The starting design is a 91-residue helical minibinder that lays its first two helices against the target, an Lrp/AsnC ligand binding domain-containing protein from Rhodobacterales.

Target sequence: MNTVFIQIRCKPGSTYAVADEIALRENYAELHSTSGDWDLLLKLYIPEGEDTGRFINDYILDIVGIERTHTILTFKAF

Starting binder: SDRVLEAAKALYRQIRQRARETGDKASGAVLRQALVRLHRATREGPRAVAEGLAELRRAVRSSRLLAEERDREEALRHLDRIEREYDAANS

Computed backbone of the complex, before any changes:
Amino acid sequence: MNTVFIQIRCKPGSTYAVADEIALRENYAELHSTSGDWDLLLKLYIPEGEDTGRFINDYILDIVGIERTHTILTFKAF
Amino acid sequence: SDRVLEAAKALYRQIRQRARETGDKASGAVLRQALVRLHRATREGPRAVAEGLAELRRAVRSSRLLAEERDREEALRHLDRIEREYDAANS
Repeated sequence: MNTVFIQIRCKPGSTYAVADEIALRENYAELHSTSGDWDLLLKLYIPEGEDTGRFINDYILDIVGIERTHTILTFKAF
Repeated sequence: SDRVLEAAKALYRQIRQRARETGDKASGAVLRQALVRLHRATREGPRAVAEGLAELRRAVRSSRLLAEERDREEALRHLDRIEREYDAANS
């Protein structure tokens, strides 16, 4: 199981609705509101054998209220 | 972690699957947003939950996404389970 972090910028007024929808999905580990240019930080587990890019795209693509995302891949947990 | 959330996730999964199978993203989004509002309502109280359930039942019954009786009945069973689990946890 691989871990990625996704920074999410939501459309104005949409942050809580986006967070509520993510709570209904599988594989999310943590979701935090953040300051600055991004509204949410999502820690997402990717099952072994899954194509990372496809999995993330499928996870994000249909959530209403997301304006932008930025994916932070990880390689090793210390 | 509660039984209400697990019942809501089951319906959410059905809606997403049907939207993918049919390519009808708009109908899928309508149903998912109504379910997200119901999920939020479970943190607000019984009146909000009753309103959210009524809204989502109407959306399920009228949705092109769930036009097949089997799909519609499955969705309604999930809604009945959400209601039962909510009532059990808040009695």

On binder helix 1, Y12 hydrogen-bonds to target E21 and R25, while R13 and R16 form salt bridges with target E26 and D62, respectively. On helix 2, R32 pairs with target E21 and R43 with target D20. Amid these charges sits the target's hydrophobic L24, flanked by binder K9, Y12 and H39. The structures and binding effects here are all model predictions, so experiments might show something different. Each mutant is built on the best design so far, the incumbent.

With L5→V and R43→G, the binder is predicted to associate about as readily as the incumbent, so neither edit is kept. Valine gives up a faint touch on target A23 and L24, and glycine loses the salt bridge to D20. Binder R40 now rests against target Y16, which may compensate.

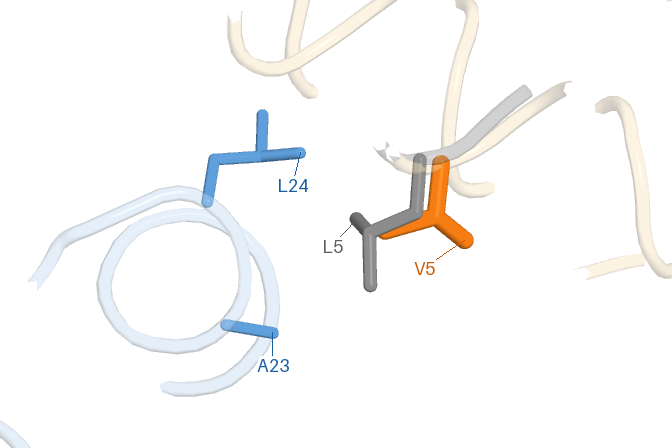
L5→V beside target A23 and L24, with the old side chain gray, the new one orange and target residues blue. The close-ups each come from a single predicted structure, whose polar contacts are dashed; the description keeps to bonds found in a majority of the models.

The R16→E, H39→W mutant is modelled as neither stronger nor weaker, and the incumbent stays. Glutamate gives up the links to target D62 and the D58 backbone, but turns a like-charge encounter with target R25 into a salt bridge. Tryptophan covers target D20 as well as L24. Gains and losses may simply cancel.

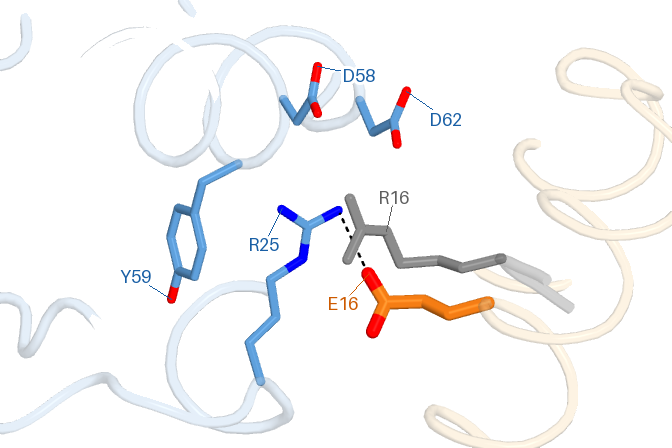
R16→E with target R25, D58, Y59 and D62.

Given K9→F and R16→H, the design is predicted to bind far less readily. The edits replace a lysine lying against target L24 and the arginine paired with target D62. The mutant cannot be placed reliably on the target, so its new contacts are unknown.

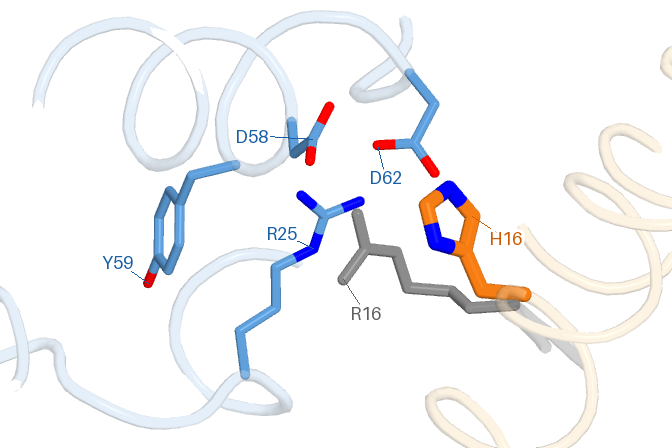
R16→H near target R25, D58 and D62, laid onto the incumbent's pose.

With H39→Y and R40→Q, computed affinity increases, and this mutant becomes the incumbent. Both edits sit on helix 2. Tyrosine keeps histidine's contact with target L24 and extends to D20, while glutamine hydrogen-bonds to D20, which arginine only grazed. A closer fit around that aspartate plausibly helps, though the edits cannot be credited separately.

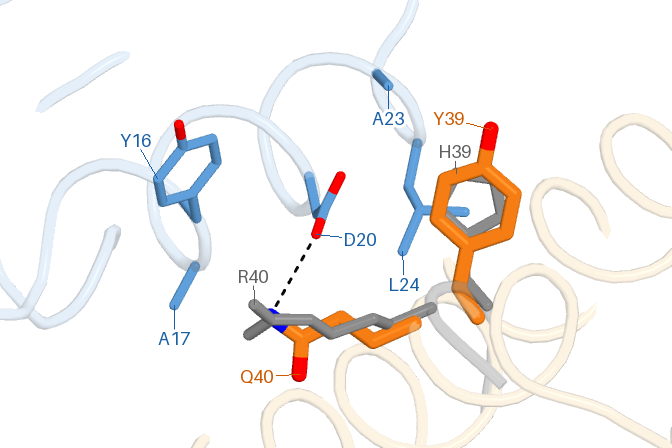
H39→Y and R40→Q with target Y16, D20, A23 and L24.

The K9→S, R32→Y mutant's predicted engagement fades sharply, and no dependable pose emerges. Serine offers target L24 much less surface than lysine did. Tyrosine cannot reproduce the salt bridge to target E21 made by the arginine, which also bonded to the backbone of D62. Either loss could matter.

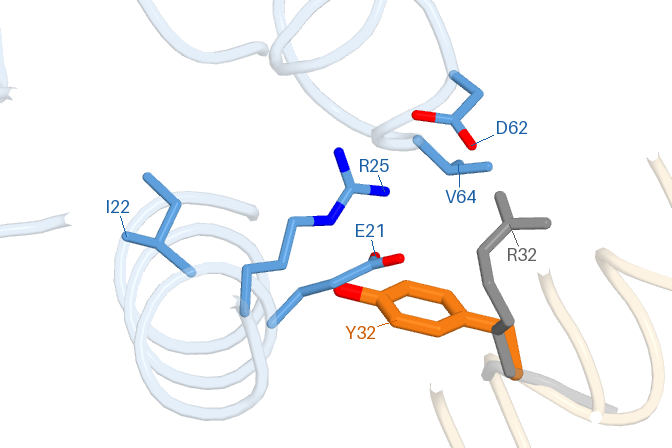
R32→Y near target E21, R25 and D62, laid onto the incumbent's pose.

Carrying Y12→L and Y39→F, the binder is expected to associate far less readily. Leucine still lies against target L24 and R25, but loses the hydrogen bonds to E21 and R25 and the packing against E21. Phenylalanine preserves the contacts at binder position 39, so suspicion falls mainly on position 12.

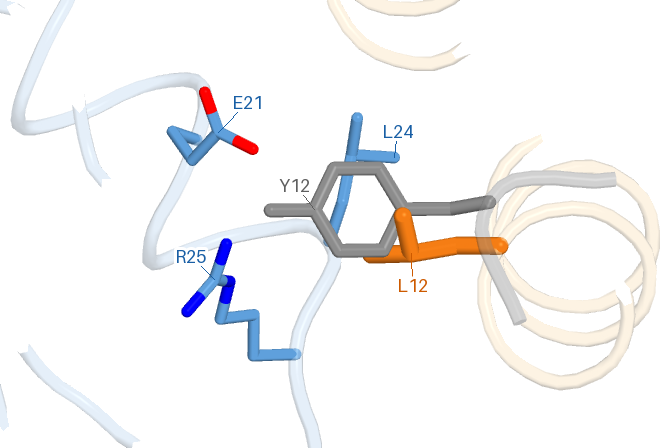
Y12→L with target E21, L24 and R25.

The A8→I, K25→Q mutant is modelled as the stronger binder and takes over as incumbent. On helix 1, alanine scarcely reached target L24, whereas isoleucine settles against it. On helix 2, glutamine brushes target D62, where lysine had no lasting contact. The added hydrophobic packing seems the likelier cause, although it is not tested alone.

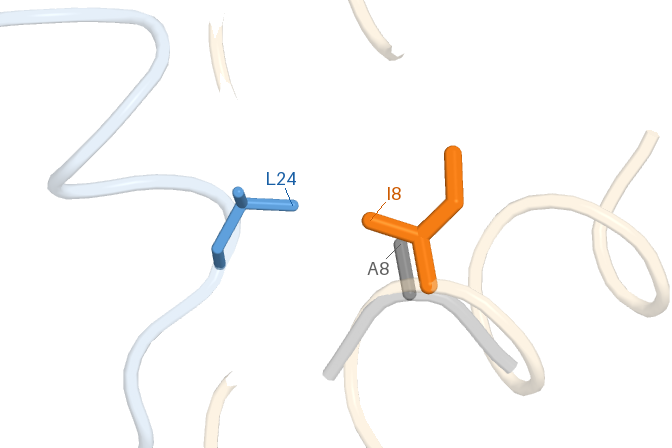
A8→I beside target L24.

Given I8→V and Q40→L, the design is predicted to bind less readily. Valine still meets target L24, but leucine can only rest against D20, where glutamine made a hydrogen bond. Binder Y39 and R43 also lose hold of target D20, and binder Q33 leaves target V64, suggesting a disturbance along helix 2.

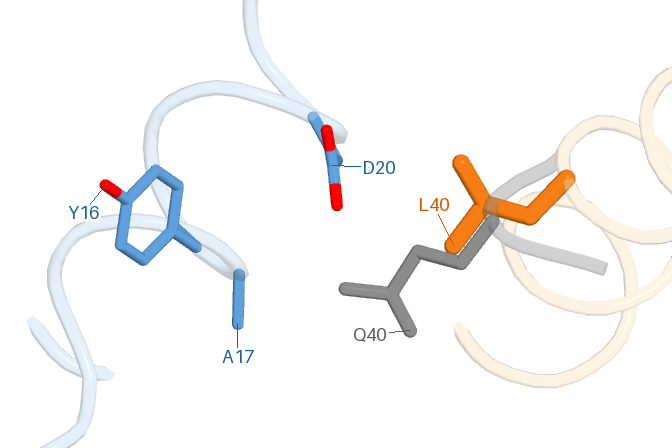
Q40→L with target Y16, A17 and D20.

With R32→N and Y39→W, computed affinity decreases. Tryptophan covers target D20 and L24 just as tyrosine did. The short, neutral asparagine hardly reaches target E21, forfeiting both that salt bridge and the backbone hydrogen bond at D62, which probably accounts for the decline.

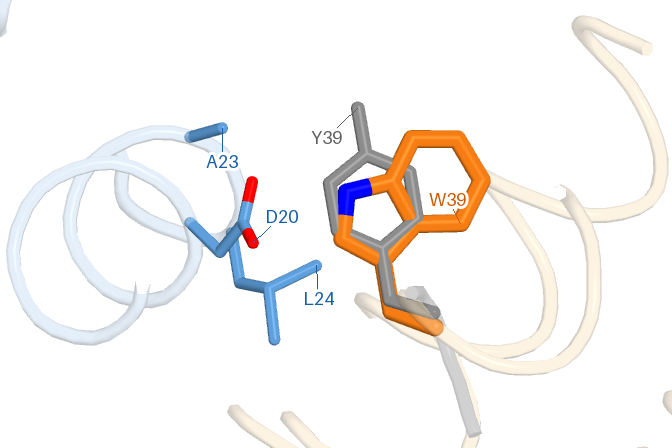
Y39→W with target D20, A23 and L24.

For Y12→L with R13→N, modelled engagement falls steeply. Helix 1 gives up the tyrosine that bonded to target E21 and R25, along with the charge that paired with E26. Stripping these neighbouring polar anchors may be the cause, but the pose is too uncertain to interpret.

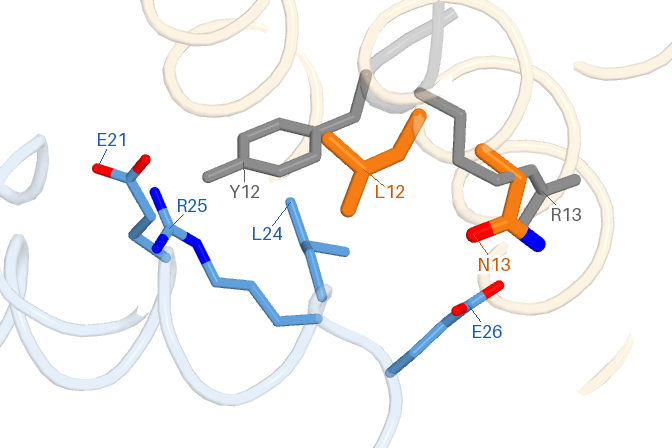
Y12→L and R13→N with target E21, L24, R25 and E26.

The Y12→M, R16→V mutant is predicted to associate far less readily, and it finds no convincing placement. Methionine has neither tyrosine's ring nor its hydroxyl, and valine cannot pair with target D62. Purely nonpolar side chains seem a poor match for this charged patch.

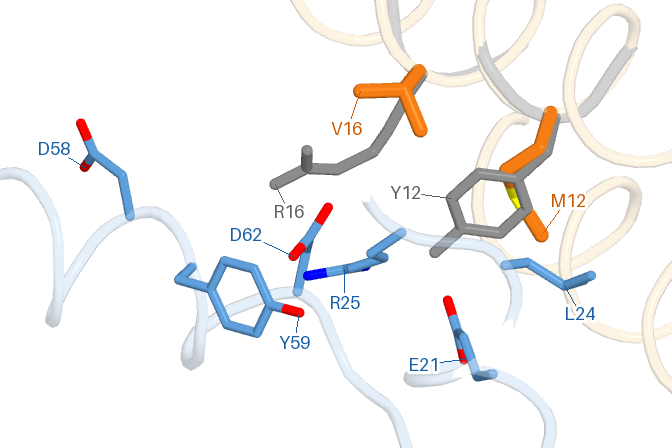
Y12→M and R16→V near target E21, R25 and D62, laid onto the incumbent's pose.

Built with R16→H and Q40→V, the design is modelled as a much weaker binder. Histidine hydrogen-bonds to target D62 but loses the salt bridge and the link to the D58 backbone. Valine merely skims target D20, and binder Y39 slips off that residue as binder V36 moves onto it. Both helices lose polar contacts, so both edits may contribute.

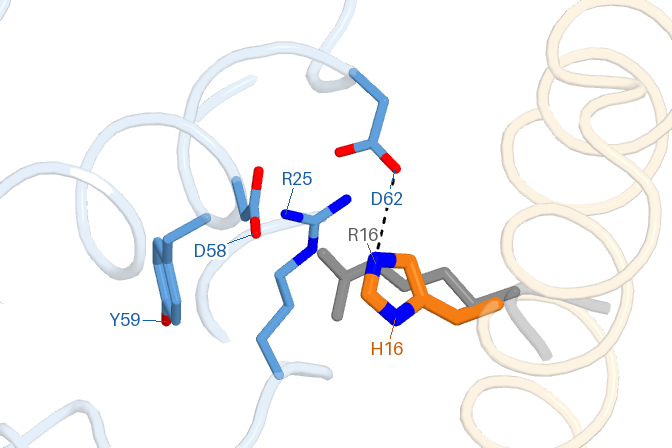
R16→H with target R25, D58, Y59 and D62.

Given L35→M and E69→P, the design is predicted to bind more readily, and both edits carry forward. Methionine on helix 2 just reaches target L24, where leucine made no stable contact. Position 69, on binder helix 4, has no persistent target contact before or after. The contacts do not really explain this gain.

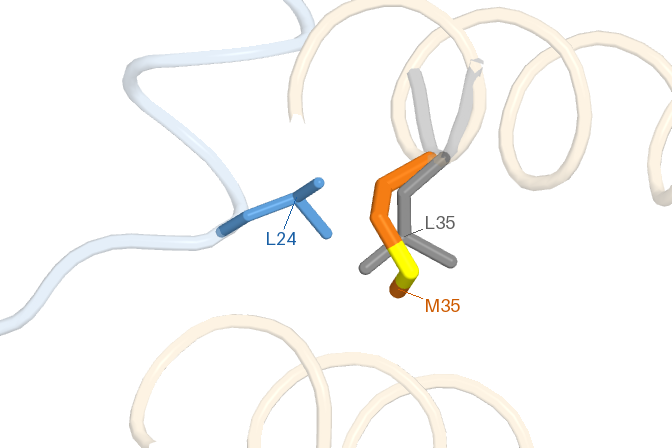
L35→M beside target L24.

With Q40→M and R43→H, computed affinity drops far below the incumbent's. Target D20 loses both its hydrogen bond and its salt bridge, leaving only a glancing touch from methionine in their place. Removing binder R43 was tolerated in the starting design, so the damage may come from losing Q40, or both partners together.

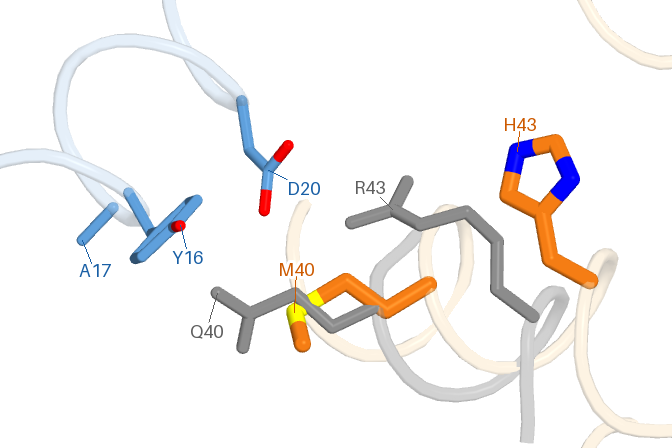
Q40→M and R43→H with target Y16, A17 and D20.

The K9→R, Y12→L mutant's engagement is expected to weaken greatly, and its pose is unreliable. Arginine conserves the charge of the lysine beside target L24, whereas leucine cannot hydrogen-bond to E21 or R25. That again implicates the tyrosine, though it is never replaced on its own.

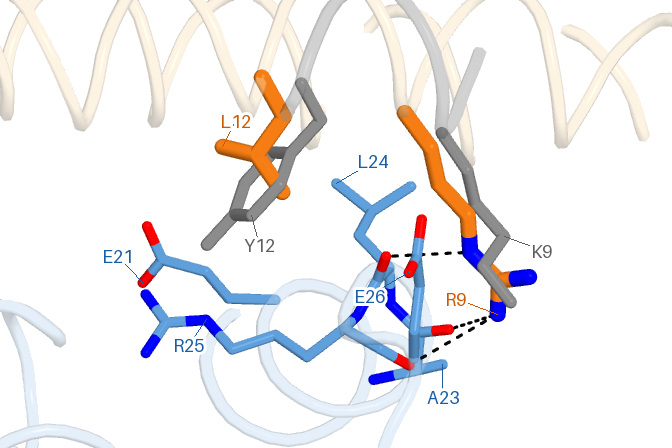
K9→R and Y12→L with target E21, L24, R25 and E26.

Carrying A29→R and Y39→N, the binder is predicted to associate far less readily. Arginine on helix 2 leans on target V64, which alanine only grazed, but binder Q33 loses that same contact. Asparagine keeps target L24 while giving up D20 and A23, although binder Q40 now packs against D20. The missing ring is a plausible cause, but the arginine may share the blame.

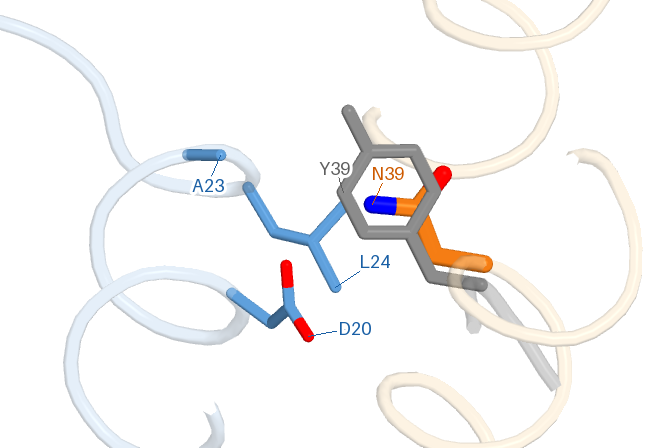
Y39→N with target D20, A23 and L24.

The R16→K, Y39→F mutant is modelled as a weaker binder than the incumbent. Lysine retains the salt bridge to target D62 but not the hydrogen bond to the D58 backbone, and phenylalanine keeps tyrosine's packing. Arginine's branched head may be better at serving both partners, though a role for the tyrosine hydroxyl cannot be excluded.

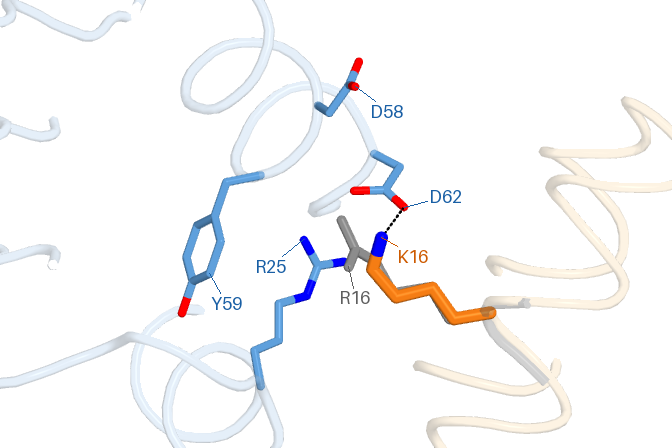
R16→K with target R25, D58, Y59 and D62.

The best design overall carries A8→I, K25→Q, L35→M, H39→Y, R40→Q and E69→P. It is predicted to bind far better than the start, with a confidently modelled interface.

Final binder: SDRVLEAIKALYRQIRQRARETGDQASGAVLRQAMVRLYQATREGPRAVAEGLAELRRAVRSSRLLAEPRDREEALRHLDRIEREYDAANS

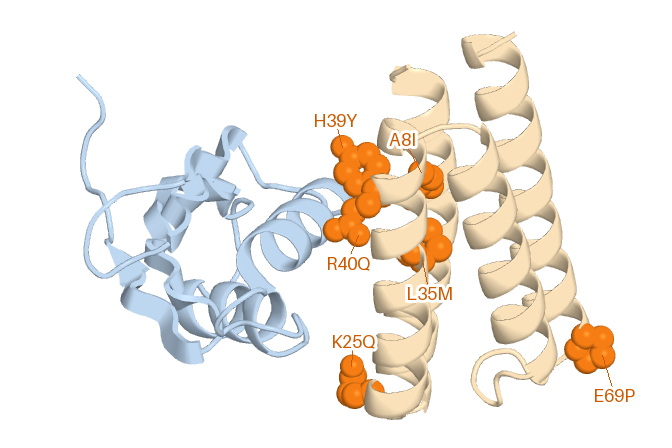
The final complex, with the target pale blue, the binder pale orange and side chains that differ from the start as orange spheres.

Against this target, the predictions favor a hydrophobic collar around its L24, with polar partners for the surrounding charges. Binder I8, K9, Y12 and Y39 form the collar, with a bulky aliphatic side chain apparently suiting position 8 and an aromatic ring suiting 39. Tyrosine at 12 both packs and hydrogen-bonds to target E21 and R25, and every mutant lacking it fares far worse. Binder arginines at 13, 16 and 32 pair with target E26, D62 and E21, while a hydrogen-bonding glutamine at 40, backed by R43, holds target D20.

Because the edits come in pairs, these preferences are inferences. With that caveat, the predictions argue against aliphatic replacements at binder positions 12 and 40, a small side chain at 39, and neutral residues at 16 or 32. Glutamate at 16 is tolerated alongside H39→W, perhaps because it finds a new partner in target R25.